# Antibody variants against a DUF4288 domain-containing protein

The target is a DUF4288 domain-containing protein from Gammaproteobacteria.

Target sequence: MSNLMAVLLNGIAQLEYDRHDDLPIFHVAYLRKMDKKMDGGITLGDEKIDNPDKDQRAKFVAATLYAAMKDDNLSLSQACTTWLAENLPELKQVKFNDTEGEVEIDLVFDEDYIKQQTVNFPGIDLNK

Starting antibody Fv, numbered sequentially along each chain: VH: EVQLVQSGAEVKKPGESLRISCKGSGYISSFNRISWVRQMPGKGLEWMGRINPSSSSTNYSPSFQGHVTLSADKSISTAYLQWSSLKASDTAIYYCARLSNLLISGFDSWGQGTLVTVSS VL: DIQMTQSPSSLSASVGDRVTITCRASQSIFYALNWYQQKPGKAPKLLIYAAKRLQSGVPSRFSGRLSGTDFTLTISSLQPEDFATYYCQQNGNTPWTFGQGTKVEIK

In silico complex, binder last:
């Protein structure tokens, strides 16, 4: 059984979140600040949403996560990953698939993340 | 397991150009996001920048922007650090180092270092 | 830029001592803090990643902790092979930065 949530870019794990880890009080405070900002409204695509519900917030946070990863903003990437894992306890994977400036975001609740390992080629004894 | 093997020590004069290399062995997507780290004699570690060999995307520390160029040839799993005009202050050991696919991981593989000596 | 303030710059300790080294980040980096060991003439070696995760093959006497923007590396019982310089490094935002290092000398 895995309590790991993962964030993947084009099939490759970028971030892992273990729900068994204690969530430090400083990080709880950060998540509350994120929610307070979203209380003031969010924009999804071209639509302004003045009182976003949890599903709308999750979409916004996932989009923010993608942008943060692309901008090498790992602090914000971690904050977004934490928010998703804590607010969506059944979430297993956040999958980003991008092609030429377009991104598809898939929130996966029904398939556990399988931790990625070194790949061995058949018929070649490079590893045991 | 990725092993990083760097080119040998160099002795140069100010104003000369230089390219040093970092060749990875091991498998597949693990030769991603190569950083270069400078260590001046008796000093600490300084991140210079990184390159993603598959996309050639670079990110430079402001301290090195314009002074060095990072490049890569993914077909031979090799990253390069290049100066067009060396200064005496470039005398240092230069390490290449790899980040794994996980973003919050540290540099889990390091080259052996390349000593560059720049003197008149 | 995120500045890393590492302390102390050096220390002397006896085999078996508990050693603590600290780094303070100038702004929030969540878990994006790594610890390295460097012995003379050698490349750095990753000890701890993600603030508190032990790298494979690293002895369990090494541990990392965080509180806000304060990070600590602890060696619970110093061994002769732990004579080295230790660096913290943040990768929460570019440019990635190292602390100035802590030289640990065995008495």

All structures and binding outcomes here come from computation, and none has been measured.

## Light Gly92Val

Changing light Gly92 to valine in CDR-L3 lowers predicted affinity relative to the starting design. The glycine forms backbone-to-backbone hydrogen bonds with the target's Leu74 and Ser75. Valine only grazes Ser75, and the antibody adopts a different pose. Such bonds require two main chains to approach closely, which a branched side chain probably hinders. The starting design remains the current lead.

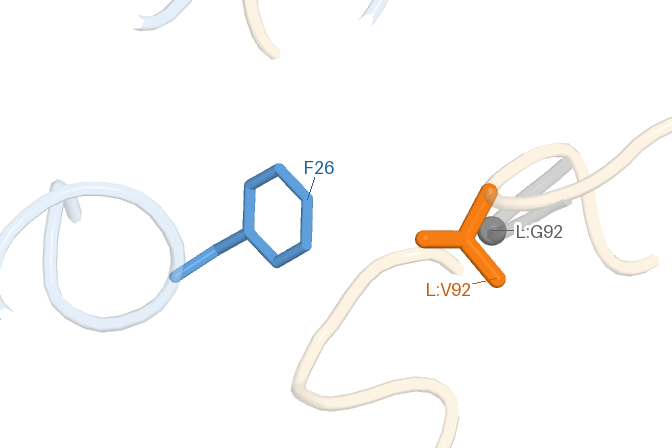
Light Gly92Val near target Phe26, with the old binder laid onto the new pose, the old side chain in gray, the new one in orange and the target in blue. Each close-up shows one of several predicted models, with close polar atoms joined by dashes; the text goes by what most predictions agree on, which may be fewer bonds.

## Light Phe30Leu

Light Phe30Leu, in CDR-L1, has a strongly negative predicted effect. Phenylalanine nestles against the target's helical residues His27, Tyr30, Gln78 and Ala79. With leucine, no reliable pose emerges, so its contacts cannot be compared. Leucine is hydrophobic too, but it lacks the broad, flat ring that likely lets one residue span this patch. Phe30 stays.

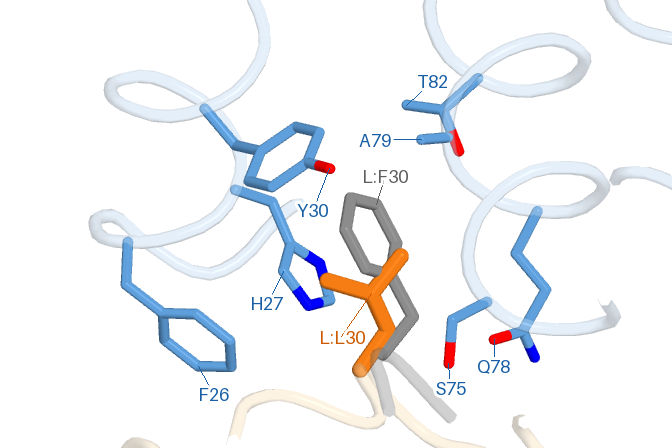
Light Phe30Leu with target Phe26, His27, Tyr30, Ser75, Gln78, Ala79 and Thr82.

## Light Tyr31Asp

Predicted affinity falls when the neighboring light Tyr31 becomes aspartate. Tyrosine lies against the target's Pro24 and His27 while its backbone hydrogen-bonds to Gln78. Aspartate also bonds to Gln78 but gives up both packing contacts. A short, charged group seems a poor substitute for a ring on this surface, and the change is dropped.

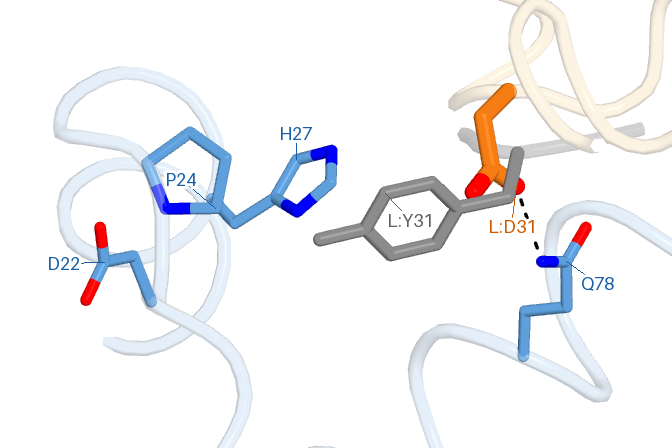
Light Tyr31Asp with target Asp22, Pro24, His27 and Gln78.

## Heavy Leu99Gly

With heavy Leu99Gly in CDR-H3, predicted affinity rises. Neither residue makes a consistent contact with the target, so contacts do not explain the gain. Glycine allows backbone angles that other residues disfavor, and it may help the binding residues farther along the loop settle into place. This design becomes the current lead.

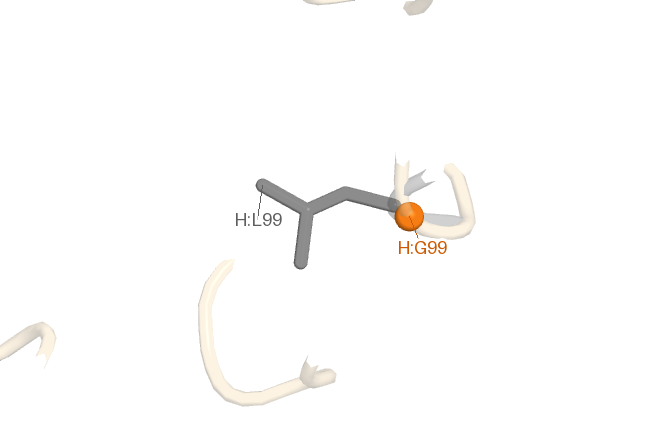
Heavy Leu99Gly, with no target residue close enough to be drawn.

## Light Ile29Arg

The predicted effect of light Ile29Arg in CDR-L1 is negative. Isoleucine's backbone hydrogen-bonds to the target's Gln78, whereas arginine merely brushes Phe26 and Ser75, and the pose shifts. Light Phe30 gains contacts with target Ser75 and Thr82, but light Tyr31 leaves Pro24 and His27, and light Asn93 loses its hydrogen bond to Ser75. The isoleucine probably supports the loop's shape in a way a long, charged side chain cannot, and it is retained.

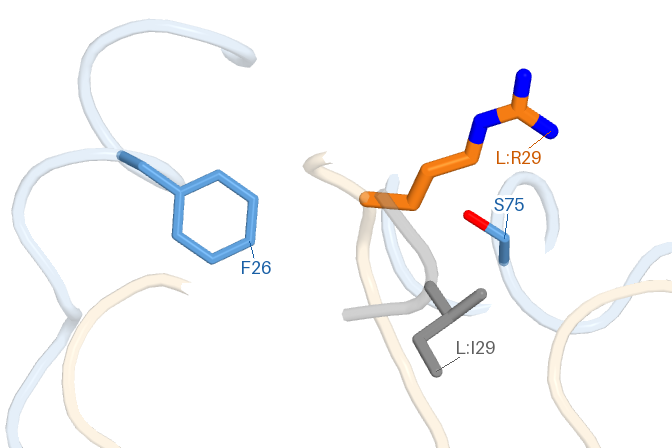
Light Ile29Arg with target Phe26 and Ser75.

## Light Ser28Asp and light Tyr31Phe

Together, light Ser28Asp and Tyr31Phe in CDR-L1 leave predicted affinity about the same. Serine rests against the target's Phe26, while aspartate only skims Ser75. Phenylalanine preserves tyrosine's packing against target Pro24 and His27 and its backbone bond to Gln78. Alongside the aspartate result at position 31, this suggests that the ring matters more than the hydroxyl, although the paired changes could offset each other. Neither is carried forward.

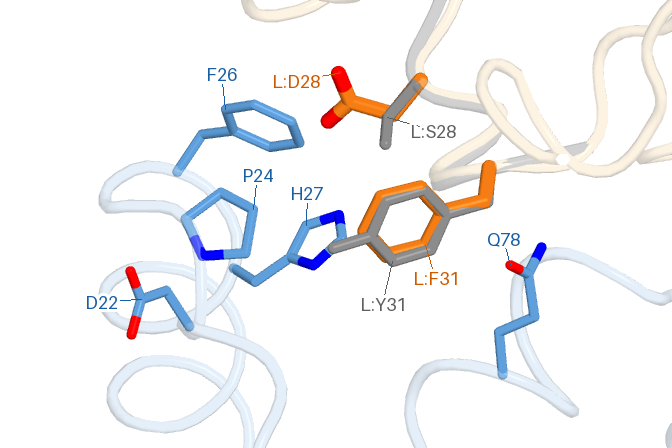
Light Tyr31Phe and Ser28Asp with target Asp22, Pro24, Phe26, His27 and Gln78.

## Heavy Ile28Thr and light Arg53Lys

This design combines heavy Ile28Thr in CDR-H1 with light Arg53Lys in CDR-L2, and the predicted effect is positive. Heavy position 28 has no lasting target contact before or after. Light Arg53 forms a salt bridge with the target's Asp21, which lysine does not hold in this model despite keeping the positive charge. The contacts leave the gain unexplained, and neither change can be credited alone. Both enter the current lead.

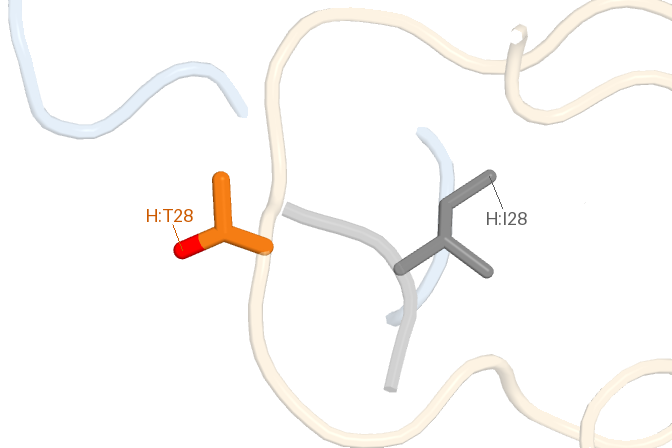
Heavy Ile28Thr, with the old binder laid onto the new pose and no target residue close enough to be drawn.

## Heavy Leu102Lys

Heavy Leu102Lys, in CDR-H3, brings predicted affinity down. Leucine lies along a target strand, touching Ala13, Gln14, Leu15 and Glu16. Lysine exchanges that packing for a salt bridge with Glu16, and the pose shifts.

Heavy Asn101 and Leu103 make new hydrogen bonds to target Gln14, and heavy Ile104 reaches Leu15. However, the backbone-to-backbone bond between Leu103 and Gln14 disappears, as do the bonds from heavy Asn101 to target Ala13 and from heavy Asn59 to target Asp72. An ion pair must compete with water, and here it apparently cannot repay the lost fit. Leu102 stays.

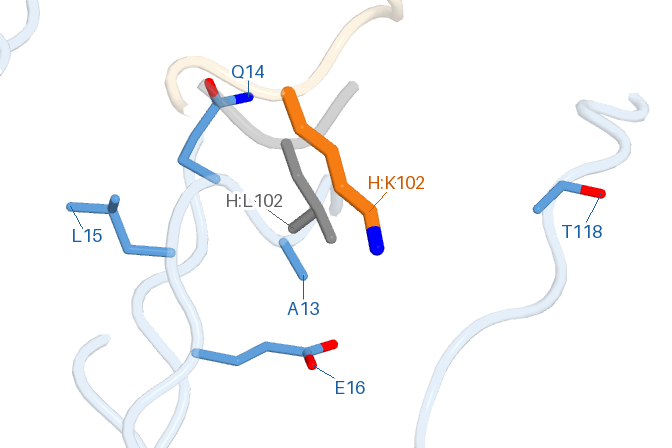
Heavy Leu102Lys with target Ala13, Gln14, Leu15, Glu16 and Thr118.

## Heavy Ile104Ser

Replacing heavy Ile104 with serine in CDR-H3 raises predicted affinity. Isoleucine presses against the target's Leu74 and Gln78, while serine makes only glancing contact with these and with Gln14 and Leu15.

The pose shifts, so that light Phe30 adds packing against target Ser75 and Thr82 and light Tyr31 hydrogen-bonds to His27. In exchange, heavy Leu103 leaves target Leu74, and the bonds from heavy Asn101 to Ala13 and from light Ser28 to Ser75 are lost. The smaller side chain may give the light chain room to seat better. Ser104 joins the current lead.

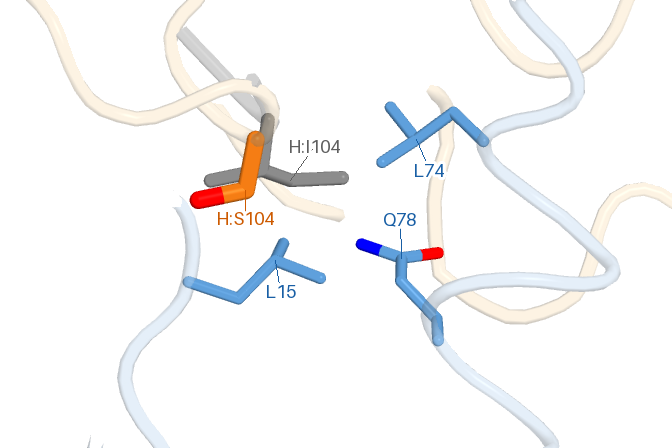
Heavy Ile104Ser with target Leu15, Leu74 and Gln78.

## Light Ala32Gln

Predicted affinity falls sharply with light Ala32Gln in CDR-L1. Both side chains touch the target's Leu74, and heavy Leu103 regains its contact there. But light Tyr31 loses its backbone bond to target Gln78, and light Asn93 loses hydrogen bonds to Asn73 and Ser75. The longer side chain probably crowds a tight spot and pushes neighboring groups out of bonding range. Alanine is kept.

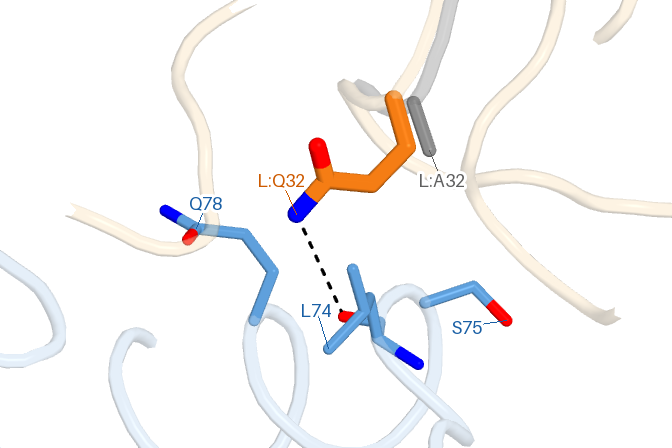
Light Ala32Gln with target Leu74, Ser75 and Gln78.

## Light Phe30Ile

For light Phe30Ile, the predicted effect is strongly negative. In the current lead, the ring covers the target's His27, Tyr30, Ser75, Gln78, Ala79 and Thr82. Isoleucine reaches only Phe26, His27 and Ser75. Light Tyr31 also loses its backbone bond to target Gln78, though light Thr94 gains contact with Asp72. As with leucine, hydrophobicity without the ring's size and shape appears insufficient, and Phe30 remains.

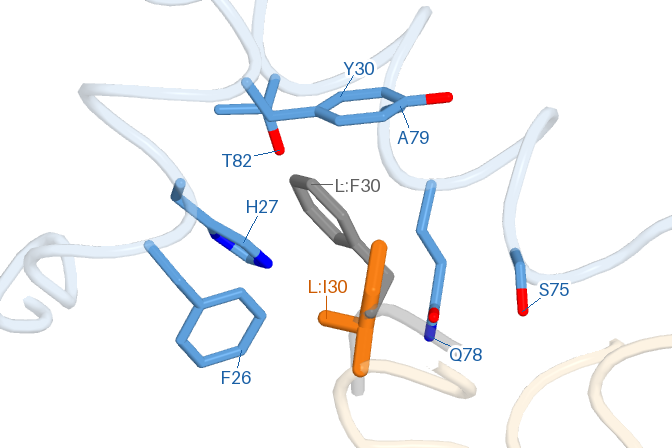
Light Phe30Ile with target Phe26, His27, Tyr30, Ser75, Gln78, Ala79 and Thr82.

## Heavy Asn32Leu

Heavy Asn32Leu in CDR-H1 has a roughly neutral predicted effect. Neither residue engages the target consistently, which may be why a polar-to-hydrophobic swap matters so little. Heavy Asn101 recovers its hydrogen bond to the backbone of target Ala13, without a clear overall benefit. The current lead is unchanged.

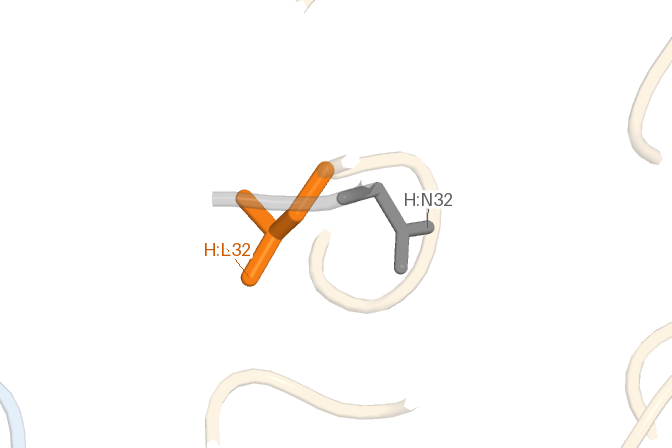
Heavy Asn32Leu, with no target residue close enough to be drawn.

## Light Lys52Ser

When light Lys52 in CDR-L2 becomes serine, predicted affinity rises. Lysine only brushes the target's Asp21 and Asp22, and serine makes no regular contact. Elsewhere, heavy Ser104 gains a hydrogen bond to target Gln78, while light Tyr31 loses its packing against Pro24 and its bond to His27. The lysine probably gains little from the nearby acids, and removing it may permit a better fit, though the contacts do not settle the cause. This design is the new current lead.

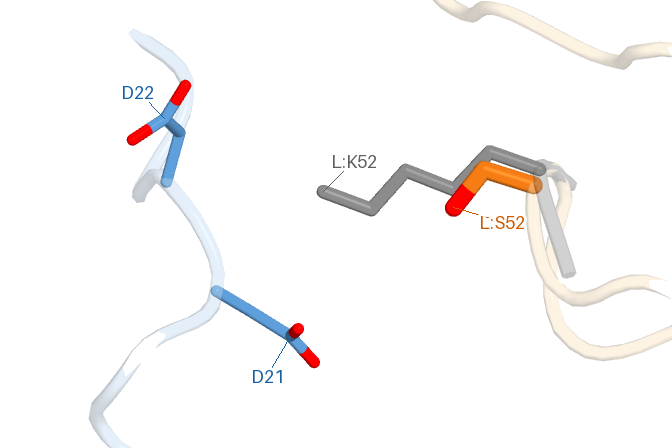
Light Lys52Ser with target Asp21 and Asp22.

## Light Ala32Trp

Light Ala32Trp produces a large fall in predicted affinity. Alanine touches the target's Leu74 and bonds through its backbone to Gln78. Tryptophan lies against both residues but loses that bond, and the pose shifts. Heavy Ser104 also loses its bond to Gln78, and light Phe30 slides off target Gln78 and Thr82 toward Phe26. New contacts from heavy Arg33 to target Gln14 and from light Thr94 to Asp72 do not compensate. Both glutamine and tryptophan seem too large for this space, so Ala32 stays.

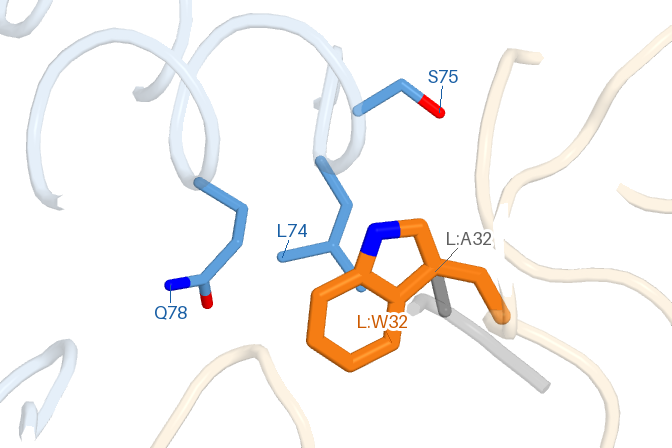
Light Ala32Trp with target Leu74, Ser75 and Gln78.

## The resulting antibody

The best design carries heavy Ile28Thr, Leu99Gly and Ile104Ser, plus light Lys52Ser and Arg53Lys. Its predicted affinity is far above that of the starting design, and its interface is modelled with confidence.

Final sequence: VH: EVQLVQSGAEVKKPGESLRISCKGSGYTSSFNRISWVRQMPGKGLEWMGRINPSSSSTNYSPSFQGHVTLSADKSISTAYLQWSSLKASDTAIYYCARGSNLLSSGFDSWGQGTLVTVSS VL: DIQMTQSPSSLSASVGDRVTITCRASQSIFYALNWYQQKPGKAPKLLIYAASKLQSGVPSRFSGRLSGTDFTLTISSLQPEDFATYYCQQNGNTPWTFGQGTKVEIK

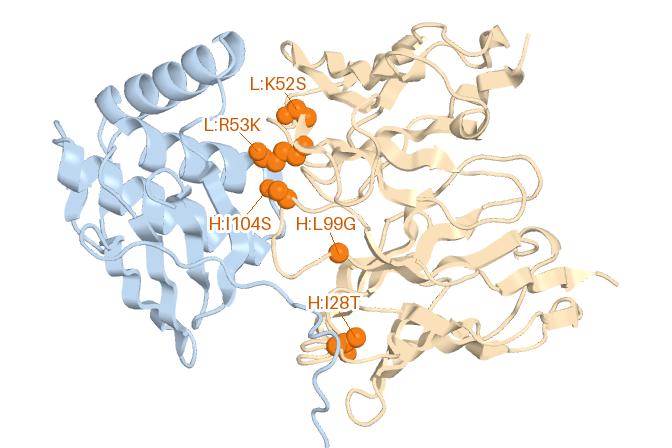
The whole final complex, with the target in pale blue, the binder in pale orange and side chains that differ from the start as orange spheres.

## What the predictions favor

On the target's helices, the predictions favor an aromatic ring at light 30, where phenylalanine spans His27, Tyr30, Ser75, Gln78, Ala79 and Thr82, and another at light 31 beside His27. Close to target Leu74, Ser75 and Gln78, they favor small residues: light Ala32, light Gly92 and heavy Ser104. All three make hydrogen bonds there, and light Asn93 adds bonds to Asn73 and Ser75.

Along the target strand from Ile12 to Glu16, heavy Asn101, Leu102 and Leu103 provide packing and hydrogen bonds to the target backbone, with leucine preferred to lysine at 102. The final model also has salt bridges from heavy Arg50 to target Asp72 and from light Lys53 to target Asp21, though their individual value is untested. Away from direct contact, heavy Gly99 and light Ser52 are favored.

The predictions argue against enlarging light 32 or 92, replacing the light 30 ring with an aliphatic side chain, and introducing arginine at light 29 or aspartate at light 31. A new contact appears worthwhile only when the surrounding fit holds up.